# Nanobody variants at the tautomerase edge of a worm L-dopachrome isomerase

A proline sits directly behind the start methionine of this target, and in the wider family of such enzymes that proline is the catalytic residue. The target is L-dopachrome isomerase from Marasmiineae. Its binder is a nanobody, a single antibody domain that reaches out with three loops. The structures here are computer predictions, and so are the verdicts on binding; nothing has been measured.

Target sequence: MPIIELTTNVKAPDAKAFTTALSQKSAEILGMTKYVTVTYKYDESMIFGGTYDPAFTMNVLTVLGIPTEKNAGFSQGFFEFFEKELGVPNDRGYIVFNDPGADRLGYKGTTFNIILASMPSRD

Starting binder: EVQLVESGGGLVQTGDSLRLSCAASGSLEIFRLFAWFRQAPGKQRELVARVDADGRTKYADFAKVRFTISRDTAKQTVYLQMSSLRPEDTAVYYCAVVQFPDAYWGQGTQVTVSS

Modelled complex:
């Protein structure tokens, strides 16, 4: 984790190839040691600044805190990737860095706070 | 992998203060959370305090007034300052780092508060 939710009016020719690339690039940008969960939504009707030219919105979701001093670098990496891969100019997207808190993340039929409290010490 | 080493535990008297330290090393991610847990004899392990990647903290009700979690990001070290200690604070205190879904734990440090 984090979790990436991308919406764009640009259709990827191969959606699974694109989400694979985005997952790997996201891990690189975000400094993760594991793959990043990604969803990709194509919305041909997305309007941005009054036009249907290439655009995106993206949510970067975590429950472990948002290191705000790093957000500019994260943003730069994602905007560069989307310009290269989707042809979206760097002024036609928004990225939200979002942390609802660990007690608001469901996992294994419970919340992350409960899962953390039940984890035993491991060697 | 991540390694955690707690220190600073010991035997103290009611009303004393104590500072626990936890040094973290290894493959630390940017999106990580540090926590202190404790386990008293015959009790379940319980959260004491946690601090997230942007420095925000959360405390169990029993700790809100008397305990302070903090970190030194440069040293990858997290602290638990405990004040006005009581016999019911007697427990093994564990440091954890969460890089969800993984969690890494130290071996614990004993805190014993005599009456």
């Amino acid at each position: 984790m984090p979790i990436i939710e991308l919406t764009t009016n640009v259709k990827a020719p191969d959606a699974k190839a694109f989400t694979t690339a985005l997952s790997q690039k996201s891990a690189e940008i975000l400094g993760m040691t594991k793959y990043v969960t990604v969803t990709y939504k194509y919305d041909e009707s997305m309007i941005f600044g009054g036009t249907y030219d290439p655009a995106f919105t993206m949510n970067v979701l975590t429950v472990l805190g948002i290191p705000t001093e790093k957000n500019a670098g994260f943003s730069q990496g994602f905007f560069e990737f989307f310009e290269k891969e989707l042809g979206v100019p760097n002024d036609r997207g928004y990225i939200v860095f979002n942390d609802p808190g660990a007690d608001r993340l469901g996992y294994k039929g419970t919340t992350f706070n409960i899962i953390l409290a039940s984890m035993p010490s491991r060697d | 992998e991540v390694q955690l080493v707690e220190s600073g535990g010991g035997l103290v008297q009611t009303g004393d203060s104590l500072r626990l330290s936890c040094a973290a090393s290894g493959s630390l991610e940017i999106f990580r959370l540090f926590a202190w847990f404790r386990q008293a004899p015959g009790k379940q392990r319980e959260l004491v305090a946690r601090v997230d990647a942007d420095g925000r903290t959360k405390y169990a009700d029993f700790a809100k007034v008397r305990f302070t979690i903090s970190r030194d990001t440069a040293k990858q070290t997290v602290y638990l300052q405990m004040s006005s200690l009581r016999p019911e604070d007697t427990a093994v205190y564990y440091c954890a780092v969460v890089q969800f879904p993984d969690a890494y734990w130290g071996q614990g440090t004993q805190v014993t508060v005599s009456s």

Residues are counted straight along each chain, not by an antibody scheme. The catalytic proline is P2 of the target. Around it lie a greasy patch (L30, M32, L64, P67, F74, Y107, F112, L116, M119) and a few polar or charged points (T33, K34, D99, N113).

In the starting pose, the binder's first loop lays I30, F31 and L33 over the greasy patch, while E29 hydrogen-bonds to T33. The second loop runs along L64 and G65, and its R50 reaches N113. The third loop places F100 against M1, Y107 and F112. In each trial below, a variant is compared with the parent, the best design so far.

## Trial 1: I to G at 30, R to I at 32, L to D at 33

All three edits fall in the first loop. In the parent, I30 packs against P67, K70 and F74 of the target, R32 only grazes L64, and L33 rests on L64.

The variant is predicted to bind more weakly, so the parent stays. The model gives no reliable pose, and the new contacts are unknown. One likely problem is the aspartate, which would set a negative charge against greasy L64.

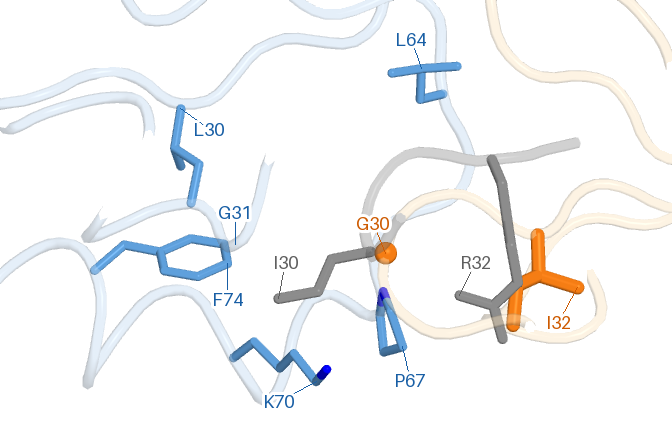
Close-up of I30G and R32I near target residues L64, P67, K70 and F74, with the old side chains gray, the new ones orange and the target blue. Throughout, dashed lines are the polar contacts of just the one model drawn; the discussion ignores those that don't recur across predictions.

## Trial 2: Q to F at 99, F to L at 100

Both positions are in the third loop. Q99 has no lasting contact with the target. F100 packs on M1, Y107 and F112, and its backbone hydrogen-bonds with the backbone of M1.

This variant, too, is predicted to bind more weakly, and the parent is kept. Its pose is too uncertain to read. Leucine lacks the aromatic ring that F100 offers to Y107 and F112, which may be part of the cost.

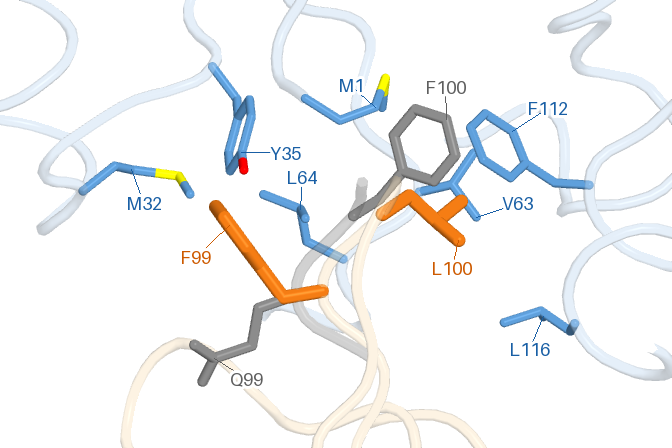
Close-up of Q99F and F100L near target residues M1, F112 and L116.

## Trial 3: A to M at 53, D to Y at 54

These neighbors sit in the second loop. The backbone of A53 pairs with that of L64 through a hydrogen bond, and its small side chain lies on G65. D54 packs on G65 and I66.

The prediction is far weaker binding, and neither edit is carried forward. No trustworthy pose emerges. Both new side chains are much larger than the old ones, so crowding against this stretch of the target is a reasonable suspicion.

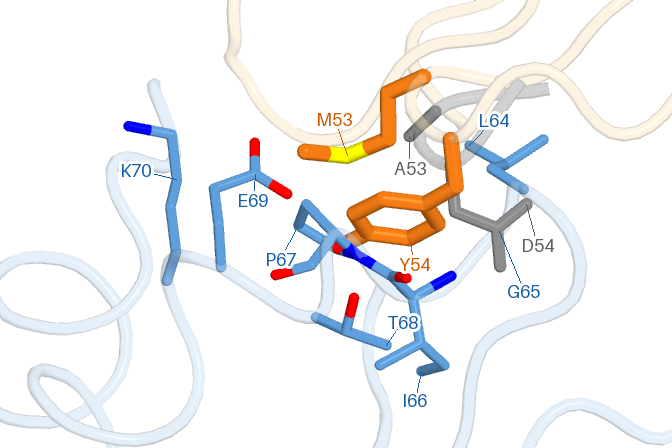
Close-up of A53M and D54Y, with the variant laid onto the earlier design's pose, near target residues L64, G65, I66 and P67.

## Trial 4: L to I at 33, D to G at 54

L33 rests on L64 of the target, and D54 on G65 and I66. The first edit swaps one greasy side chain for another of the same size; the second removes a charged side chain altogether.

The variant is predicted to bind more tightly and becomes the parent, with I33 and G54 carried forward. I33 now touches L116 as well as L64, while G54 makes only slight contact with L64 through P67. Elsewhere, E29 gains a salt bridge with K34, F31 reaches L64, and F100 loses its backbone bond to M1. The wider greasy contact at 33 may help, though the two edits are not separated.

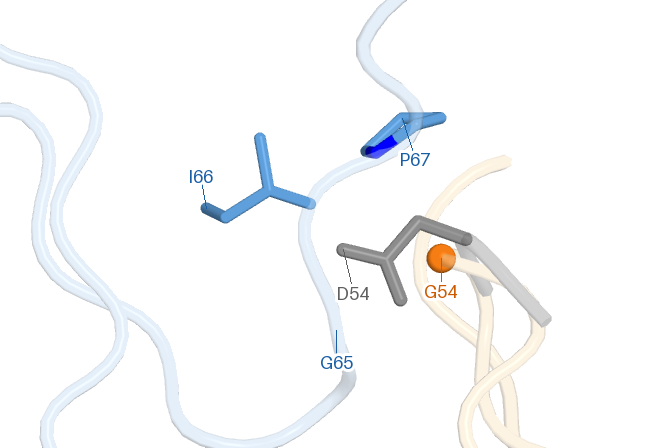
Close-up of D54G near target residues G65, I66 and P67.

## Trial 5: I to L at 30, G to R at 54, F to Y at 100

In the parent, I30 packs on G31, P67, K70 and F74 and shares a backbone hydrogen bond with G31. G54 makes only slight contact, and F100 packs on M1, Y107 and F112.

Binding is predicted to be far weaker, and the parent stands. L30 keeps only G31 and F74. R54 packs on G65 and I66, and Y100 holds the same three partners as before. E29 loses its salt bridge with K34, while F31 gives up P67 and F74 and gains I66. The thinner greasy contact in the first loop fits the result, but three edits came together.

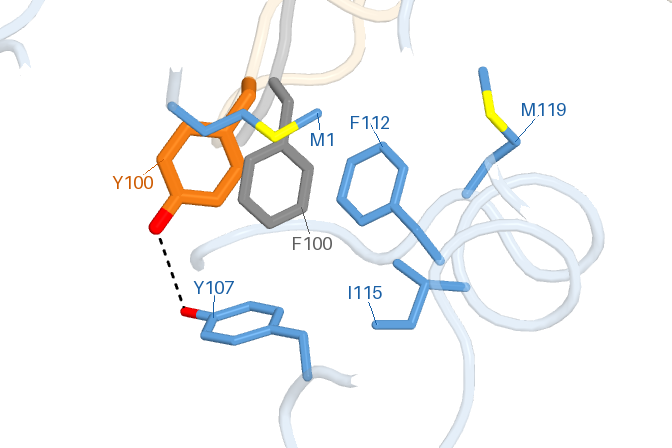
Close-up of F100Y near target residues M1, Y107, F112, I115 and M119.

## Trial 6: R to N at 32, A to S at 53

R32 just brushes L64. A53 holds its backbone hydrogen bond with L64 and packs on G65.

The variant is predicted to bind about as tightly as the parent, which is retained. N32 still only brushes L64. S53 keeps the backbone pairing and the packing, and its side chain adds a hydrogen bond to the backbone of L64. The E29 salt bridge with K34 disappears. Serine is nearly as small as alanine, which probably explains why it fits.

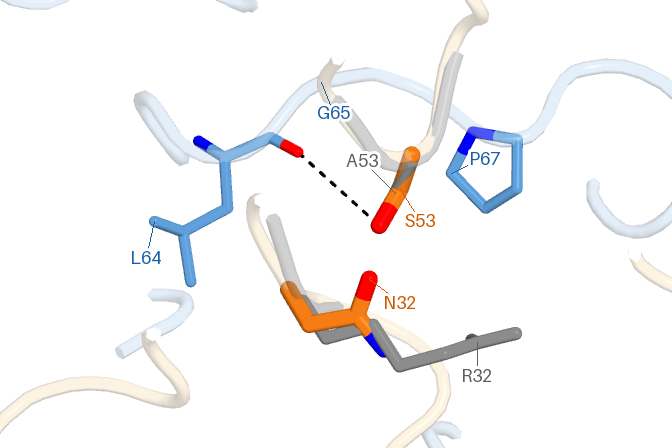
Close-up of R32N and A53S near target residues L64, G65 and P67.

## Trial 7: E to Q at 29, I to L at 33, A to L at 53

E29 is a busy residue: it packs on M32 and T33, hydrogen-bonds to both the side chain and the backbone of T33, and forms a salt bridge with K34. I33 packs on L64 and L116. A53 pairs with L64 and lies on G65.

The variant is predicted to bind far more weakly, and all three edits are dropped. With no dependable pose, its contacts cannot be described. Leucine at 53 is bulkier than alanine and may crowd G65, but the other two edits could also contribute.

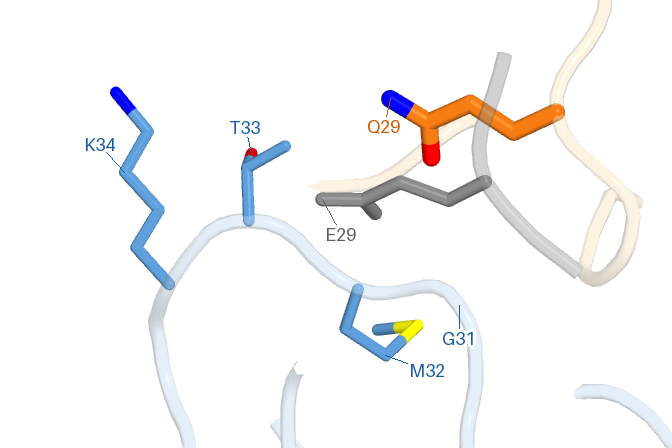
Close-up of E29Q near target residues G31, M32, T33 and K34.

## Trial 8: F to L at 31, K to Y at 58, V to I at 98

F31 spreads over P2, L30, M32, T62, L64, P67 and F74. K58, at the end of the second loop, hydrogen-bonds to N113. V98, at the start of the third, packs on L116 and M119.

Tighter binding is predicted, and the variant becomes the parent with L31, Y58 and I98. L31 touches only M32 and L64, Y58 packs on N113, and I98 keeps both of its partners. The binder's L47 now reaches A117, and F100 adds I115 and M119, while the salt bridge from E29 to K34 is lost. The larger greasy side chain at 98 may fill its site better. The contacts do not show why a smaller residue at 31 is acceptable.

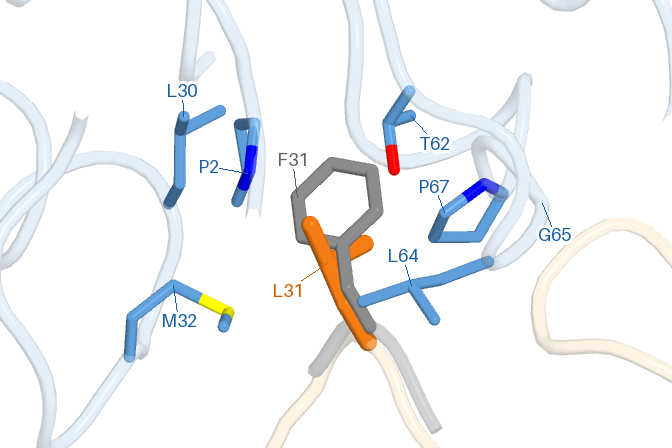
Close-up of F31L near target residues P2, L30, M32, T62, L64 and P67.

## Trial 9: R to K at 50, R to K at 56

Both edits keep the positive charge. R50 hydrogen-bonds to N113 and packs on L116. R56 forms a salt bridge with D99 and a side-chain hydrogen bond to that residue's backbone.

The variant is predicted to bind far more weakly, so the parent remains. Neither lysine finds a lasting partner. I33 loses L116, L47 loses A117, and Y58 loses N113, although E29 regains K34 and L31 gains P67. Charge alone evidently does not preserve these contacts in the model; arginine's larger, more versatile hydrogen-bonding group may matter.

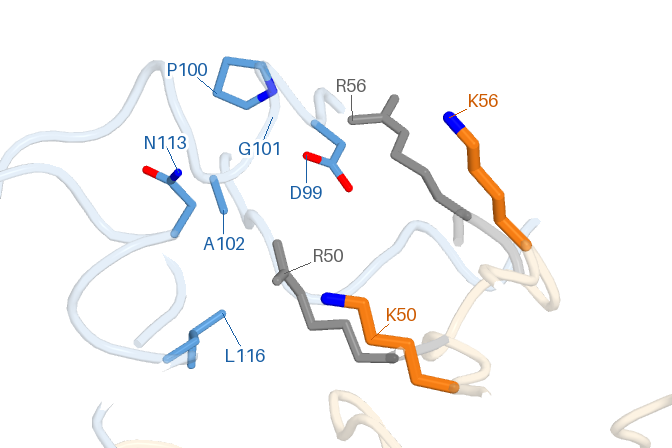
Close-up of R50K and R56K near target residues D99, N113 and L116.

## Trial 10: I to L at 98, D to P at 102, A to P at 103

I98 packs on L116 and M119. D102 comes near K34 and M119 without settling on either, and A103 packs on M119.

Predicted binding drops far below that of the parent, which is kept. L98 trades M119 for F112, and neither proline holds a steady contact. F100 turns toward M32 and K34, away from Y107 and F112, and Y58 leaves N113. Two stiff prolines may reshape the third loop, though the change at 98 cannot be excluded.

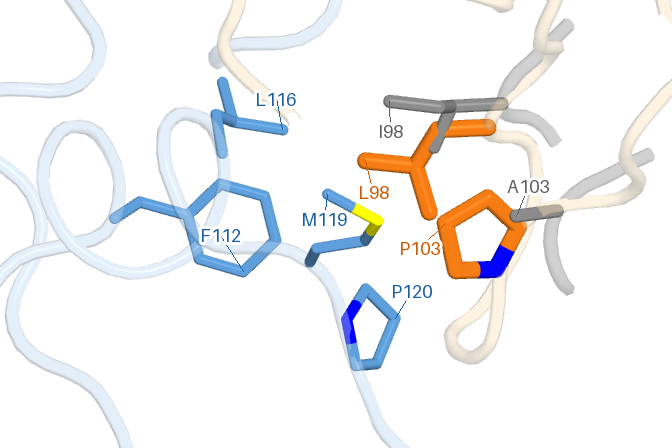
Close-up of I98L and A103P near target residues F112, L116 and M119.

## Trial 11: A to G at 53, Y to D at 58

A53 pairs with the backbone of L64 and packs on G65. Y58 packs on N113.

The variant is predicted to bind more weakly, and neither edit is adopted. G53 retains the backbone pairing but loses the packing on G65. D58 touches nothing steadily, while G54 gains a backbone hydrogen bond with G65. Aspartate is smaller than tyrosine and has no ring to lay on N113, a likely part of the loss.

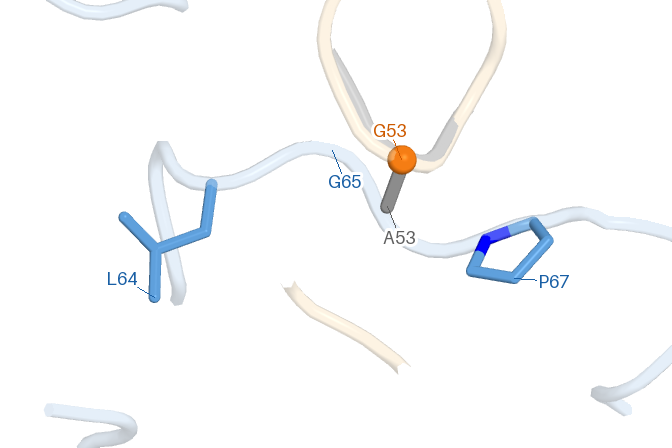
Close-up of A53G near target residues L64, G65 and P67.

## Trial 12: R to N at 50, P to G at 101

R50 serves N113 and L116 at once. P101, in the third loop, packs on K34.

Far weaker binding is predicted, and the parent holds. The pose cannot be trusted, so any account is tentative. Asparagine is much shorter than arginine and may not reach both partners.

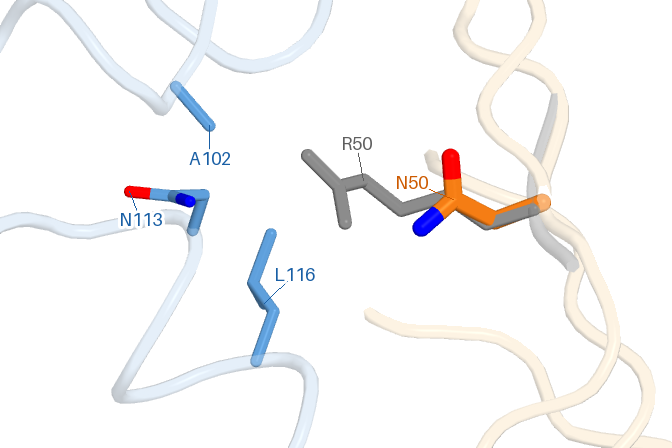
Close-up of R50N near target residues N113 and L116.

## Trial 13: D to W at 52, Y to W at 104

D52 packs on L64 and G65 but lies close to D99, another negative charge. Y104 has no steady contact with the target.

The variant is predicted to bind far more weakly and is set aside. No clear pose results. Tryptophan removes the like charge at 52, but its bulk may not fit beside L64 and G65.

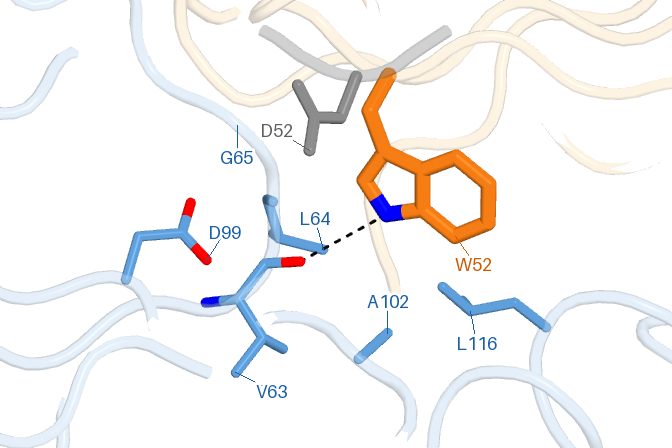
Close-up of D52W near target residues L64, G65 and D99.

## Trial 14: F to N at 100, P to L at 101

F100 now packs on M1, Y107, F112, I115 and M119. P101 packs on K34.

The prediction is weaker binding, and the parent is unchanged. N100 hydrogen-bonds to T33 and packs on K34, while L101 takes up Y107 and F112. I30 loses its backbone bond and its packing with G31. A small polar side chain is a poor substitute for a greasy ring here, and L101 seems to recover only part of that contact.

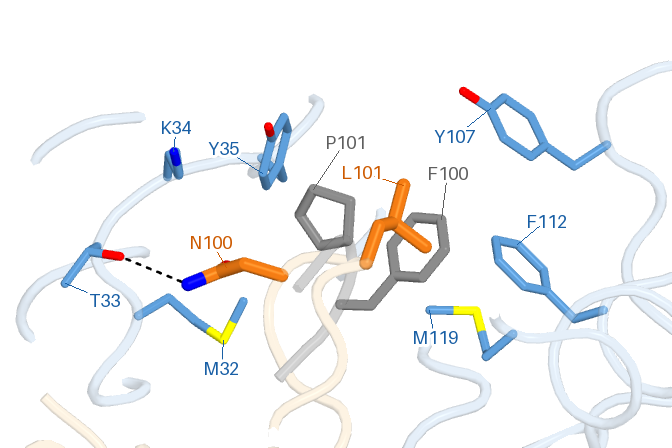
Close-up of F100N and P101L near target residues T33, K34, Y107 and F112.

## Trial 15: R to G at 50, Y to A at 104

R50 hydrogen-bonds to N113 and packs on L116; Y104 again has no steady partner.

The variant is predicted to bind far more weakly, leaving the parent in place. Neither new residue holds the target, and Y58 also loses N113. Glycine has no side chain to replace what arginine supplied, the likeliest reason in view.

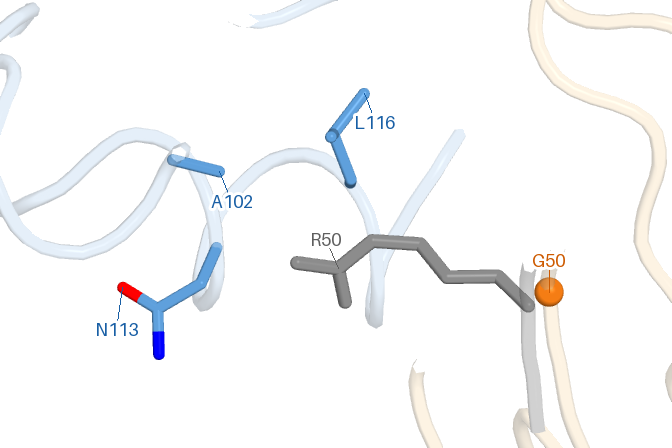
Close-up of R50G near target residues N113 and L116.

## Trial 16: R to F at 32, G to L at 54, I to P at 98

R32 and G54 make only light contact, the first with L64 and the second with L64 through P67. I98 packs on L116 and M119.

Binding is predicted to be far weaker, and none of the edits is kept. The model offers no convincing pose. Proline at 98 could disturb the loop's backbone, but the added bulk at 32 and 54 is equally open to suspicion.

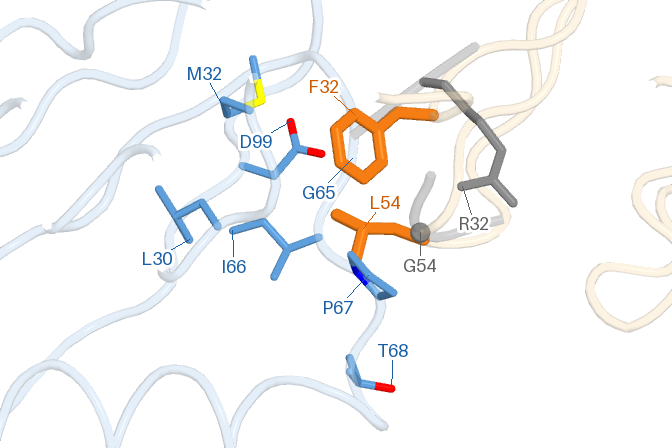
Close-up of R32F and G54L, with the variant laid onto the earlier design's pose, near target residues G65, I66 and P67.

## Trial 17: D to V at 52, R to Y at 56, Y to Q at 58

D52 packs on L64 and G65 with D99 close by. R56 holds D99 by a salt bridge and a hydrogen bond to its backbone. Y58 packs on N113.

The variant is predicted to bind far more weakly, and the parent survives. Its pose is unreliable. Tyrosine at 56 carries no positive charge, so the salt bridge to D99 cannot form, a probable contributor.

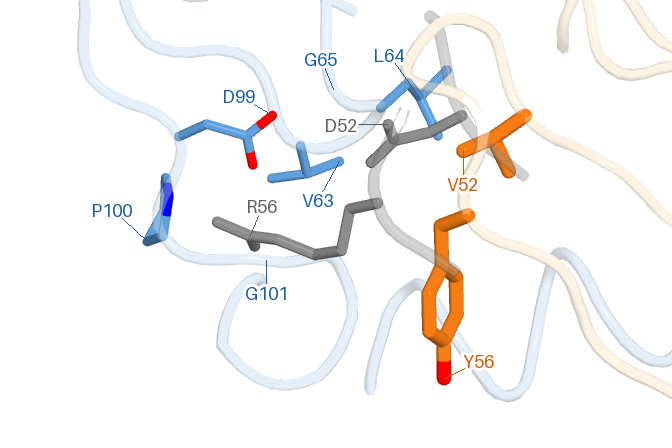
Close-up of D52V and R56Y near target residues L64, G65 and D99.

## Trial 18: D to N at 52, R to K at 56

The starting contacts are those of the previous trial: D52 on L64 and G65 with D99 nearby, and R56 bound to D99.

This variant is predicted to bind more tightly and becomes the parent, with N52 and K56. N52 still packs on L64 and G65, and its side chain now hydrogen-bonds to D99 and to the backbone of V63. K56 keeps the salt bridge and the backbone hydrogen bond, and also packs on D99. I30 loses its backbone bond with G31 and its contact with K70. Asparagine removes the like charge while staying polar, which plausibly suits D99.

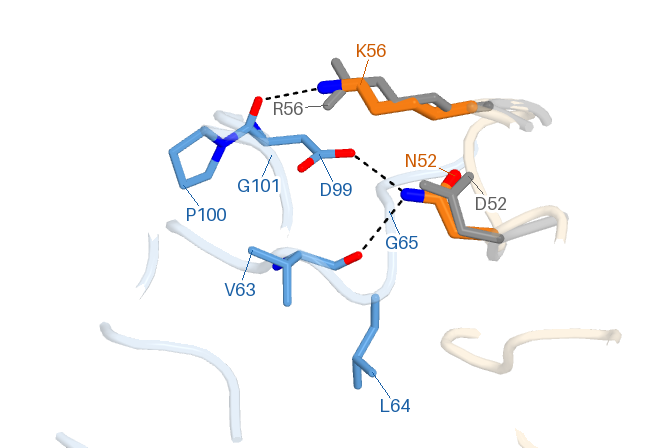
Close-up of D52N and R56K near target residues V63, L64, G65 and D99.

## The best design

The overall best is the variant from the last trial. It differs from the start by L31, I33, N52, G54, K56, Y58 and I98, and is predicted to bind far more tightly.

Final binder: EVQLVESGGGLVQTGDSLRLSCAASGSLEILRIFAWFRQAPGKQRELVARVNAGGKTYYADFAKVRFTISRDTAKQTVYLQMSSLRPEDTAVYYCAVIQFPDAYWGQGTQVTVSS

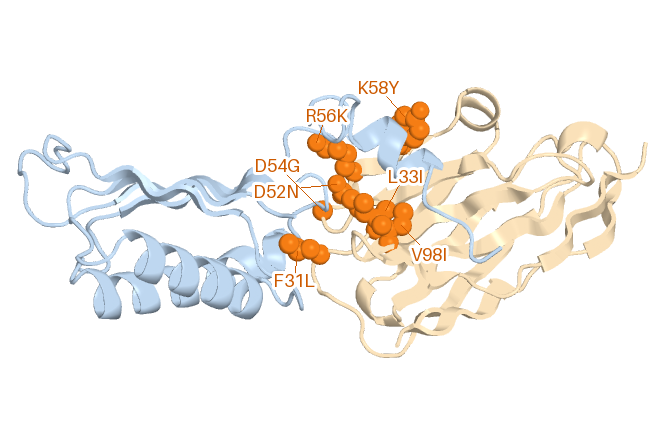
The whole final complex, with the target pale blue, the binder pale orange and the side chains that differ from the start shown as orange spheres.

## What this target wants from a binder

Every variant combined edits, so these lessons are what the predictions favor, not isolated effects.

The greasy patch favors greasy side chains. I33 on L64 and L116, I98 on L116 and M119, and F100 on M1, Y107, F112, I115 and M119 form the core. Variants with leucine, tyrosine or asparagine at 100 are all predicted to be weaker, even though tyrosine keeps the main contacts. At 31, leucine is accepted despite touching less.

Beside L64 and G65, position 53 favors a small residue: alanine or serine holds up, while variants with methionine or leucine fall far behind. Glycine at 54 appears in the best design, and every variant with a larger replacement there is predicted to be much weaker.

The polar points need specific partners. R50 serves N113 and L116, and variants with lysine, asparagine or glycine there all fare far worse. D99 favors a positive charge at 56 and a polar, uncharged asparagine at 52. Lysine at 56 fails beside K50 but succeeds beside N52, which casts more suspicion on the edit at 50 without proving it. Y58 suits N113 better than aspartate or glutamine appears to.

E29 hydrogen-bonds to T33, but its salt bridge with K34 comes and goes without tracking the predictions. What to avoid is bulk at 53 and 54, negative charge facing D99, loss of R50, and prolines in the third loop at 98, 102 or 103, where the evidence is suggestive but shared with other edits.